Substitutions in a minibinder against an ArnR1-like winged helix-turn-helix protein

The target was an ArnR1-like winged helix-turn-helix domain-containing protein from an unclassified Methanosphaera.

Target sequence: MVMDITKSILRSLLVNQEVGTIISSKKFNKLQIWKEEVTPYLEKLQNMGYIDSYRKSMGIKFKILKPISLNTISNL

Starting binder sequence: SEDEEAERIFDEGISLLKRVVEKAEEQGDEELLEKIDEPTRPAFKRIFEDGMSLKAVSEFLPIVNKFAKIVLN

Computed backbone of the complex, before any changes:
């Protein structure tokens, strides 16, 4: 098994969140793994319609638009 | 501040966890990788639900240190 730490973080944060939930990333934005590895995956999720990153908010928060499953994160 | 300390502890834990996972993968030790993943998943959940609290992050680092002692020594 290949353990993907970044996807493990995303699973912990995003799976089973209700549609419409707004998640603040303000406390996470300074984390090295967030800036370098998590953010590109969040962009993929936005392009696939799963989240809205509120571009005018400079990535401080994002909203869940569609249910995100374990398979959703695994297939990134 | 507590936020800056939590950030440092989290980054340290992630850096160390990456080394631990890399070593376990080099050894081809899939059982060990599962044993690492098992406590790590709930630790991440606590951290991200609590918004990077110093308490939640401080509980994460000992988990990683335990595996680092096993794998990197």
């Amino acid at each position: 098994m290949v353990m993907d730490i970044t996807k493990s973080i995303l699973r912990s944060l995003l799976v089973n969140q209700e549609v419409g939930t707004i998640i603040s990333s303000k406390k996470f934005n300074k984390l090295q793994i967030w800036k370098e590895e998590v953010t590109p995956y969040l962009e993929k999720l936005q392009n696939m319609g799963y989240i809205d990153s509120y571009r005018k908010s400079m990535g401080i928060k994002f909203k869940i638009l569609k249910p995100i499953s374990l398979n959703t994160i695994s297939n990134l | 501040s507590e936020d800056e300390e939590a950030e440092r502890i989290f980054d340290e834990g992630i850096s160390l966890l990456k080394r631990v996972v890399e070593k376990a993968e080099e050894q081809g030790d899939e059982e060990l990788l599962e044993k690492i993943d098992e406590p790590t998943r709930p630790a991440f959940k606590r951290i991200f639900e609590d918004g990077m609290s110093l308490k939640a992050v401080s509980e994460f680092l000992p988990i990683v240190n335990k595996f680092a002692k096993i794998v990197l020594n």

All structures were modeled, and the effects on binding were estimated from them without experimental testing.

1. The binder substitutions I36F+K45Y, both in helix 2, were predicted to be strongly deleterious. In the parent sequence, I36 rested against target M3 and K45 only grazed target S12. The variant could not be placed reliably on the target. Either new aromatic ring might have been hard to accommodate, but this round could not separate their effects.

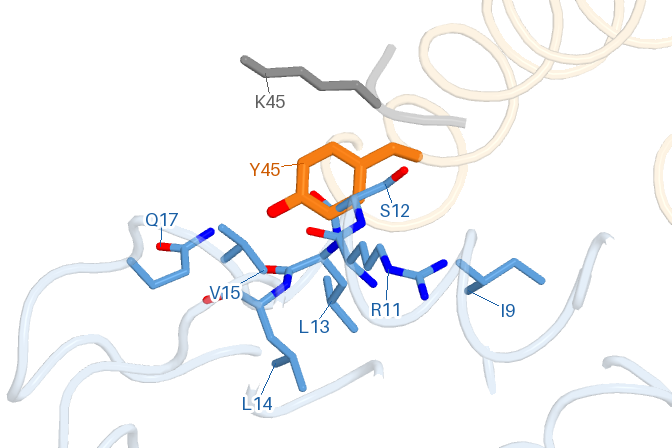
K45Y near target S12 and L13, with the variant laid onto the parent's pose, the old side chain in gray, the new one in orange and target residues in blue. Dashes in these pictures mark polar contacts in a single prediction; some don't hold up in repeat predictions, and the text doesn't count them.

2. F10Y, in helix 1, ranked far worse than the parent sequence. The phenylalanine had made a nonpolar contact with target L31, and with tyrosine no dependable binding mode emerged. Since tyrosine adds only a hydroxyl, the site probably lacked either the room or a hydrogen-bonding partner for that group.

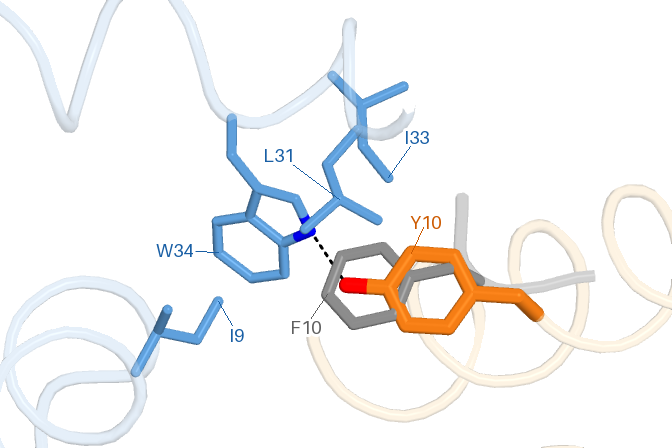
F10Y with target I9, L31, I33 and W34.

3. F48Y, in helix 2, was computed to be highly unfavorable. F48 had nestled among target I9, L13 and F28, whereas the variant's position on the target was uncertain. A hydroxyl pushed into such a hydrophobic patch would give up its bonds to water with little in return, which may explain the result.

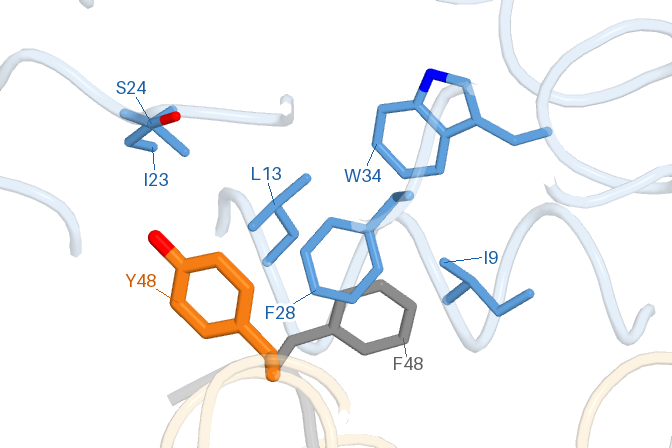
F48Y with target I9, L13, F28 and W34.

4. K18W+E30H, in helices 1 and 2 respectively, scored far below the parent sequence. K18 had lain against target I5 and formed a salt bridge with target E37, while E30 had touched target M1 and hydrogen-bonded to its backbone. No trustworthy complex was obtained for the variant. Tryptophan cannot form the salt bridge and histidine is a poor mimic of a carboxylate, so either change could have been responsible.

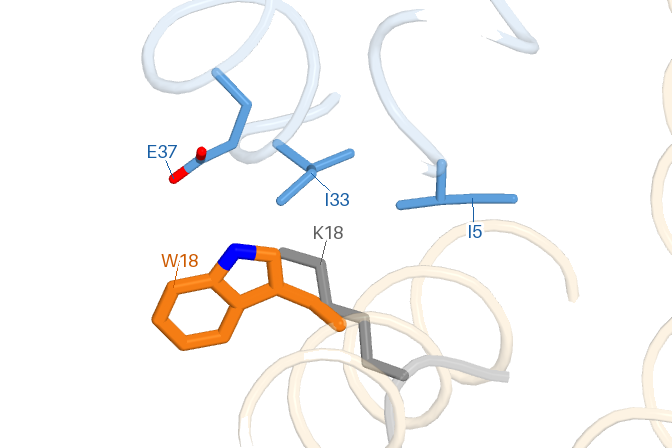
K18W with target I5, I33 and E37.

5. F48M was predicted to destabilize the complex severely. Replacing the helix 2 ring that met target I9, L13 and F28 left the binder without a well-defined placement. Methionine is nonpolar but flexible, so hydrophobicity alone seemed insufficient. Together with round 3, this suggested that the patch suited a flat, rigid ring with no polar group.

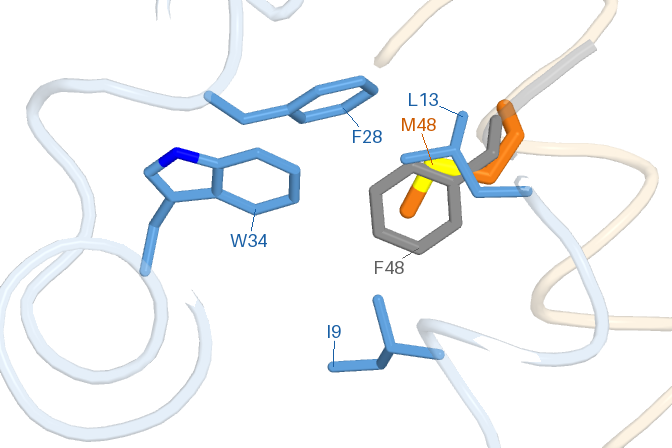
F48M with target I9, L13, F28 and W34.

6. With D37K in helix 2, the binder ranked far worse. D37 had leaned on target M3, and the lysine variant found no convincing docking arrangement. The reversed charge or longer side chain may have been unwelcome beside the start of the target chain, although the original contact did not establish a cause.

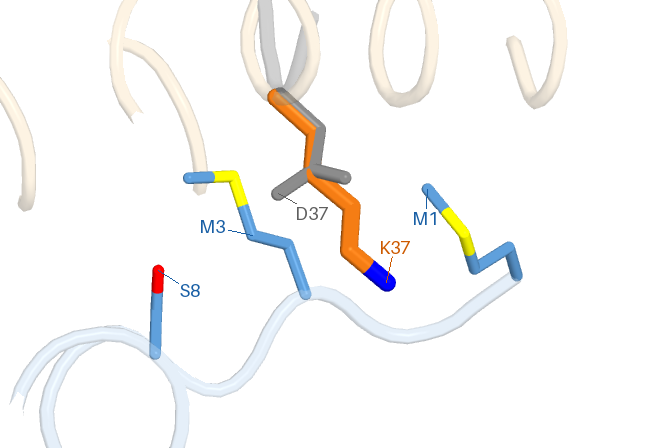
D37K near target M1, M3 and S8, with the variant laid onto the parent's pose.

7. For F44L, in helix 2, a large deleterious effect was predicted. F44 had spanned I5, S8 and I9 on a target helix, and the variant's interface could not be modeled with confidence. Leucine, though hydrophobic, presumably could not cover this surface as the broader ring did.

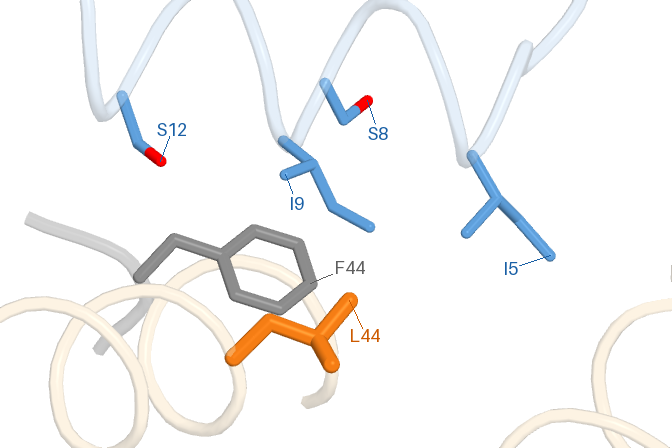
F44L with target I5, S8, I9 and S12.

8. E49Q, in helix 2, was computed to be highly favorable and entered the parent sequence. The glutamate had made no lasting contact, whereas glutamine hydrogen-bonded to the backbone of target S12. Meanwhile, binder F48 lost contact with target L13. An amide can donate a hydrogen bond to a backbone carbonyl, which a carboxylate cannot, and removing a charge from the interface's edge may also have helped.

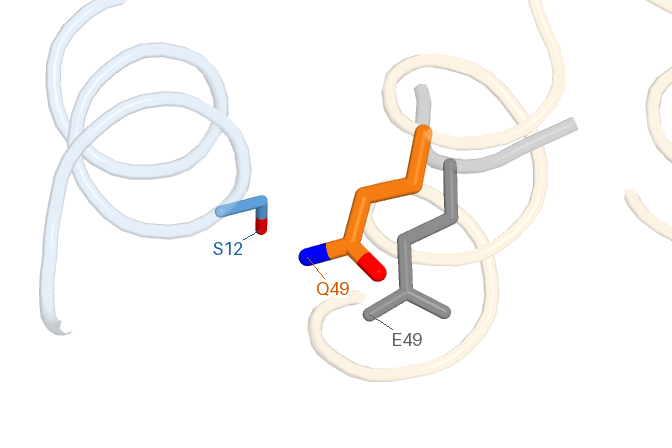
E49Q with target S12.

9. G51D, in the loop after helix 2, scored above the parent sequence and was carried forward. Glycine had merely brushed target K27 and F28. Aspartate formed a hydrogen bond with target S25, and its backbone bonded to target K27, plausibly anchoring the loop. Elsewhere, binder D3 reached target K27 and binder F48 regained target L13, while binder F44 parted from target I5.

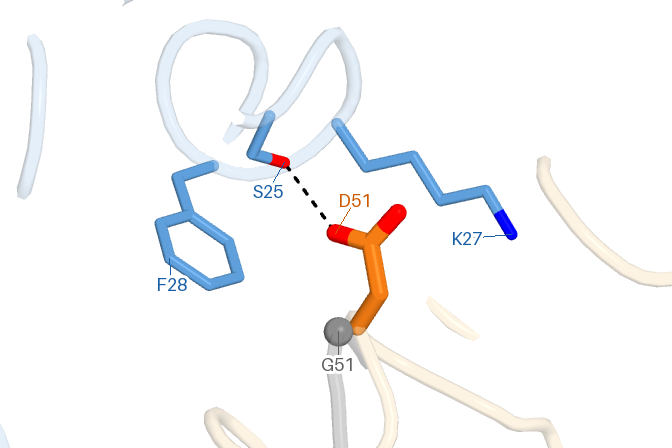
G51D with target S25, K27 and F28.

10. D51S, at the same loop position, was predicted to be deleterious. The hydrogen bonds to target S25 and K27 disappeared, leaving only glancing contact with target K27 and F28, and binder V21 drew away from target I5. Serine can form hydrogen bonds too, but it apparently lacked the reach or charge needed here.

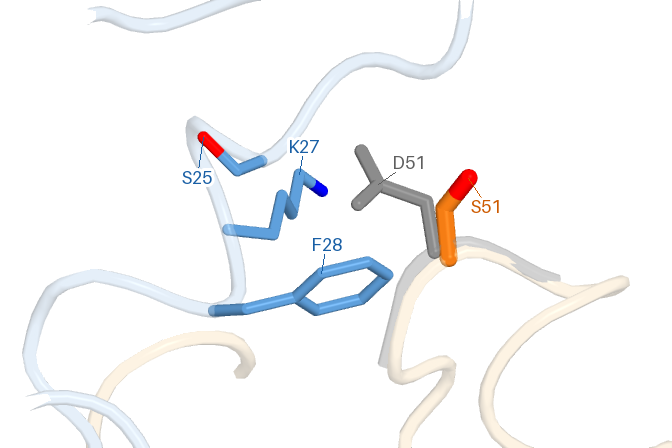
D51S with target S25, K27 and F28.

11. On its own, I36F in helix 2 was predicted to be neutral and was not retained. Isoleucine had touched target M3, while phenylalanine made no persistent contact, so that interaction appeared dispensable. This cast suspicion on K45Y in round 1, although the parent sequence had since changed and K45Y was never tested alone.

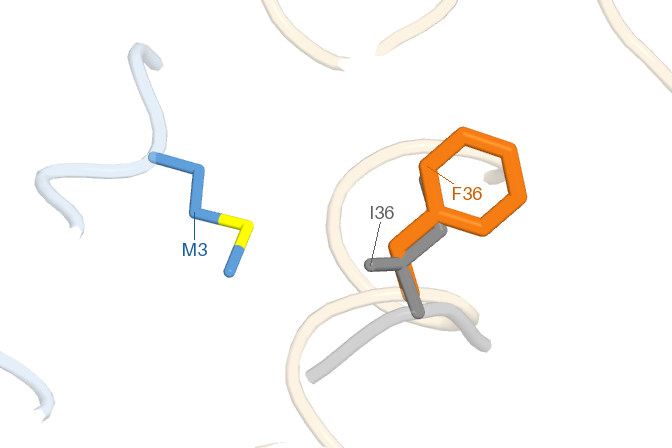
I36F with target M3.

12. E7V+M52L, in helix 1 and the loop respectively, ranked better, and both substitutions joined the parent sequence. E7 had contacted target K30, and valine engaged both that residue and target L31. Leucine kept methionine's contacts with target K27 and L31 but gave up target F28. New packing also arose between binder E34 and target M1, binder F48 and target L31, and binder D51 and target K27. Branched nonpolar side chains may have fitted more snugly around target L31, but neither substitution could be credited separately.

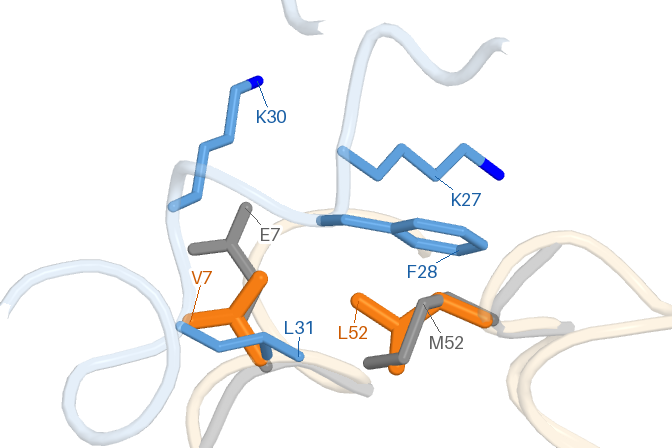
E7V+M52L with target K27, F28, K30 and L31.

13. V7W+F44N, in helices 1 and 2, scored far below the parent sequence. Tryptophan preserved the contacts with target K30 and L31 and added a hydrogen bond to the backbone of target K27. Asparagine, however, lost the phenylalanine's hold on target S8 and I9. Binder K18 also stopped packing against target I5, as did binder E30 and E34 against target M1. Given round 7, removal of the ring at position 44 was the likelier cause, though V7W could have contributed.

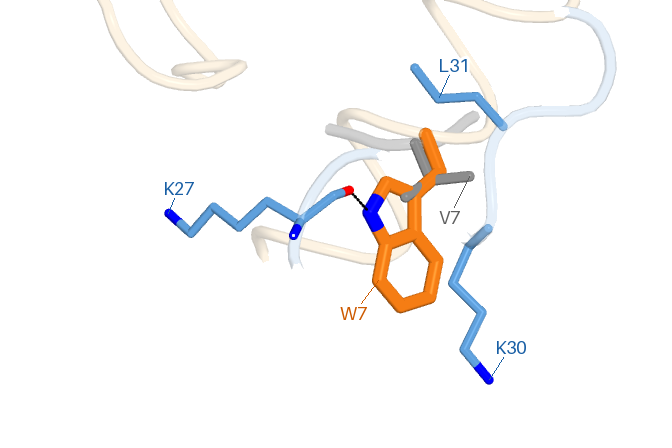
V7W with target K27, K30 and L31.

14. L17M+L52F, in helix 1 and the loop, was computed to be unfavorable. Methionine maintained the contact with target I5, and phenylalanine reached target F28 as well as K27 and L31. Binder D51 exchanged its hydrogen bond to target S25 for a salt bridge with target K27, while binder D3 lost its packing and salt bridge with that lysine. The bond from binder Q49 to the target S12 backbone, which had lapsed in the parent sequence, returned. The larger ring may have disturbed the polar network around target K27, but its effect was not isolated.

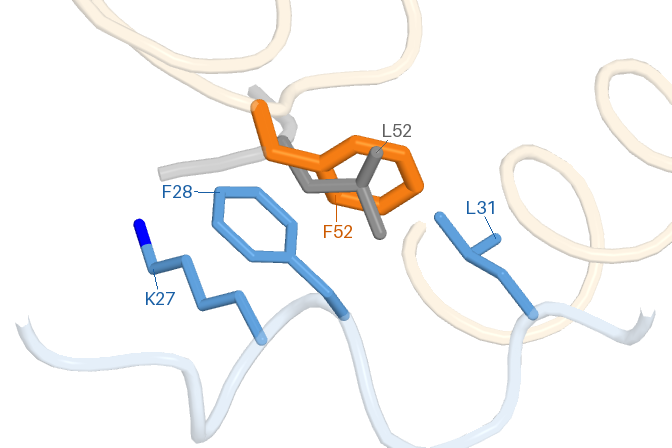
L52F with target K27, F28 and L31.

15. D3E, early in helix 1, ranked about level with the parent sequence and was not kept. The longer side chain still lay against target K27 but moved its salt bridge from that residue to target K30, and binder T40 lost contact with target M3. Trading one lysine partner for another seemed to be an even exchange.

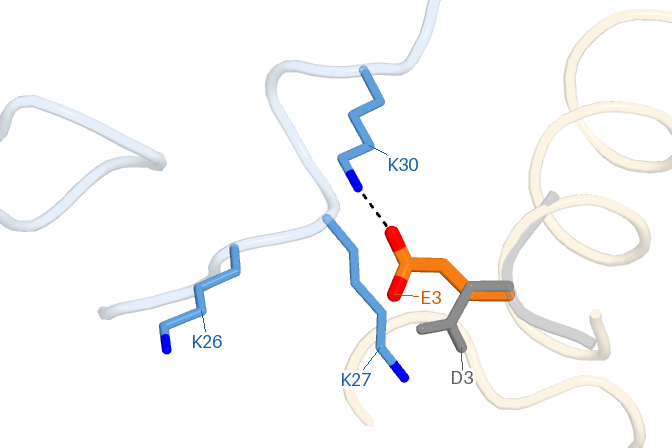
D3E with target K26, K27 and K30.

16. D37I, in helix 2, was predicted to destabilize the complex. Aspartate had by now been touching both target M1 and M3, and isoleucine kept only the latter. Binder E30 lost its hydrogen bond and packing with target M1, and binder I36 separated from target M3. As with lysine in round 6, a larger residue lacking the negative charge seemed less suited to holding the target's N-terminal segment, despite the nonpolar methionines there.

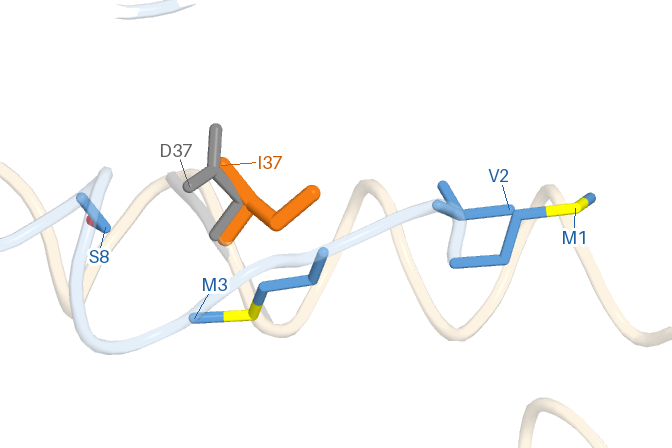
D37I with target M1, V2, M3 and S8.

17. D51G, which restored the original loop residue, scored below the parent sequence. Glycine gave up the hydrogen bonds to target S25 and K27 along with the packing against the lysine. Binder Q49 again bonded to the target S12 backbone, evidently without making up the difference. The result agreed with rounds 9 and 10 in pointing to the aspartate as a loop anchor.

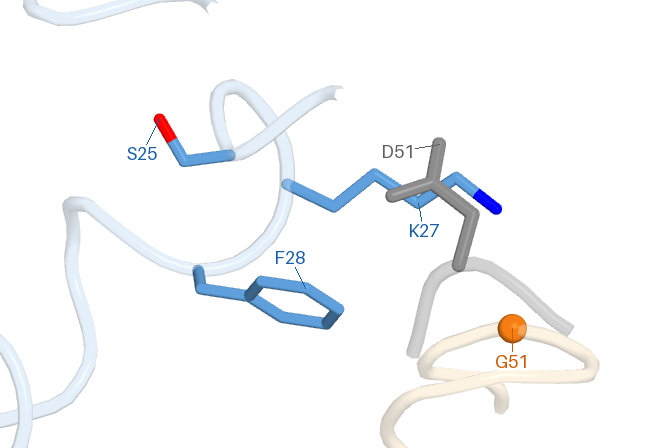
D51G with target S25, K27 and F28.

The best design overall came from round 12 and carried E7V+E49Q+G51D+M52L. It ranked far better than the starting binder, and its interface was predicted with confidence.

Final binder sequence: SEDEEAVRIFDEGISLLKRVVEKAEEQGDEELLEKIDEPTRPAFKRIFQDDLSLKAVSEFLPIVNKFAKIVLN

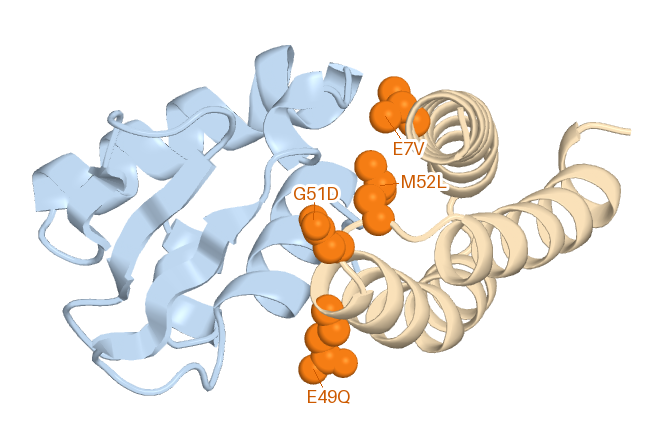
The whole final complex, with the target in pale blue, the binder in pale orange and the side chains that differ from the start as orange spheres.

Against this target, the predictions favored a hydrophobic center built from binder phenylalanines: F10 against target L31, F44 across target S8 and I9, and F48 among target I9, F28, L31 and W34. Binder V7 and L52, favored as a pair, extended this surface around target L31. Binder I14, L17 and V21 covered target I33, I5 and M3, although none was varied alone.

Around that center, the predictions favored specific polar residues on the binder. These were aspartate at 51 for target S25 and K27, aspartate at 37 beside target M1 and M3, and either acidic residue at 3 for the nearby target lysines. Glutamine was much preferred to glutamate at 49. Its hydrogen bond was absent from the final model, so removal of the charge may have mattered more than the bond.

The predictions argued against tyrosine at binder position 10 or 48, loss of the ring at 44 or 48, lysine or isoleucine at 37, and serine or glycine at 51. They also disfavored I36F+K45Y, K18W+E30H and L17M+L52F as combinations, without establishing which member of each was responsible.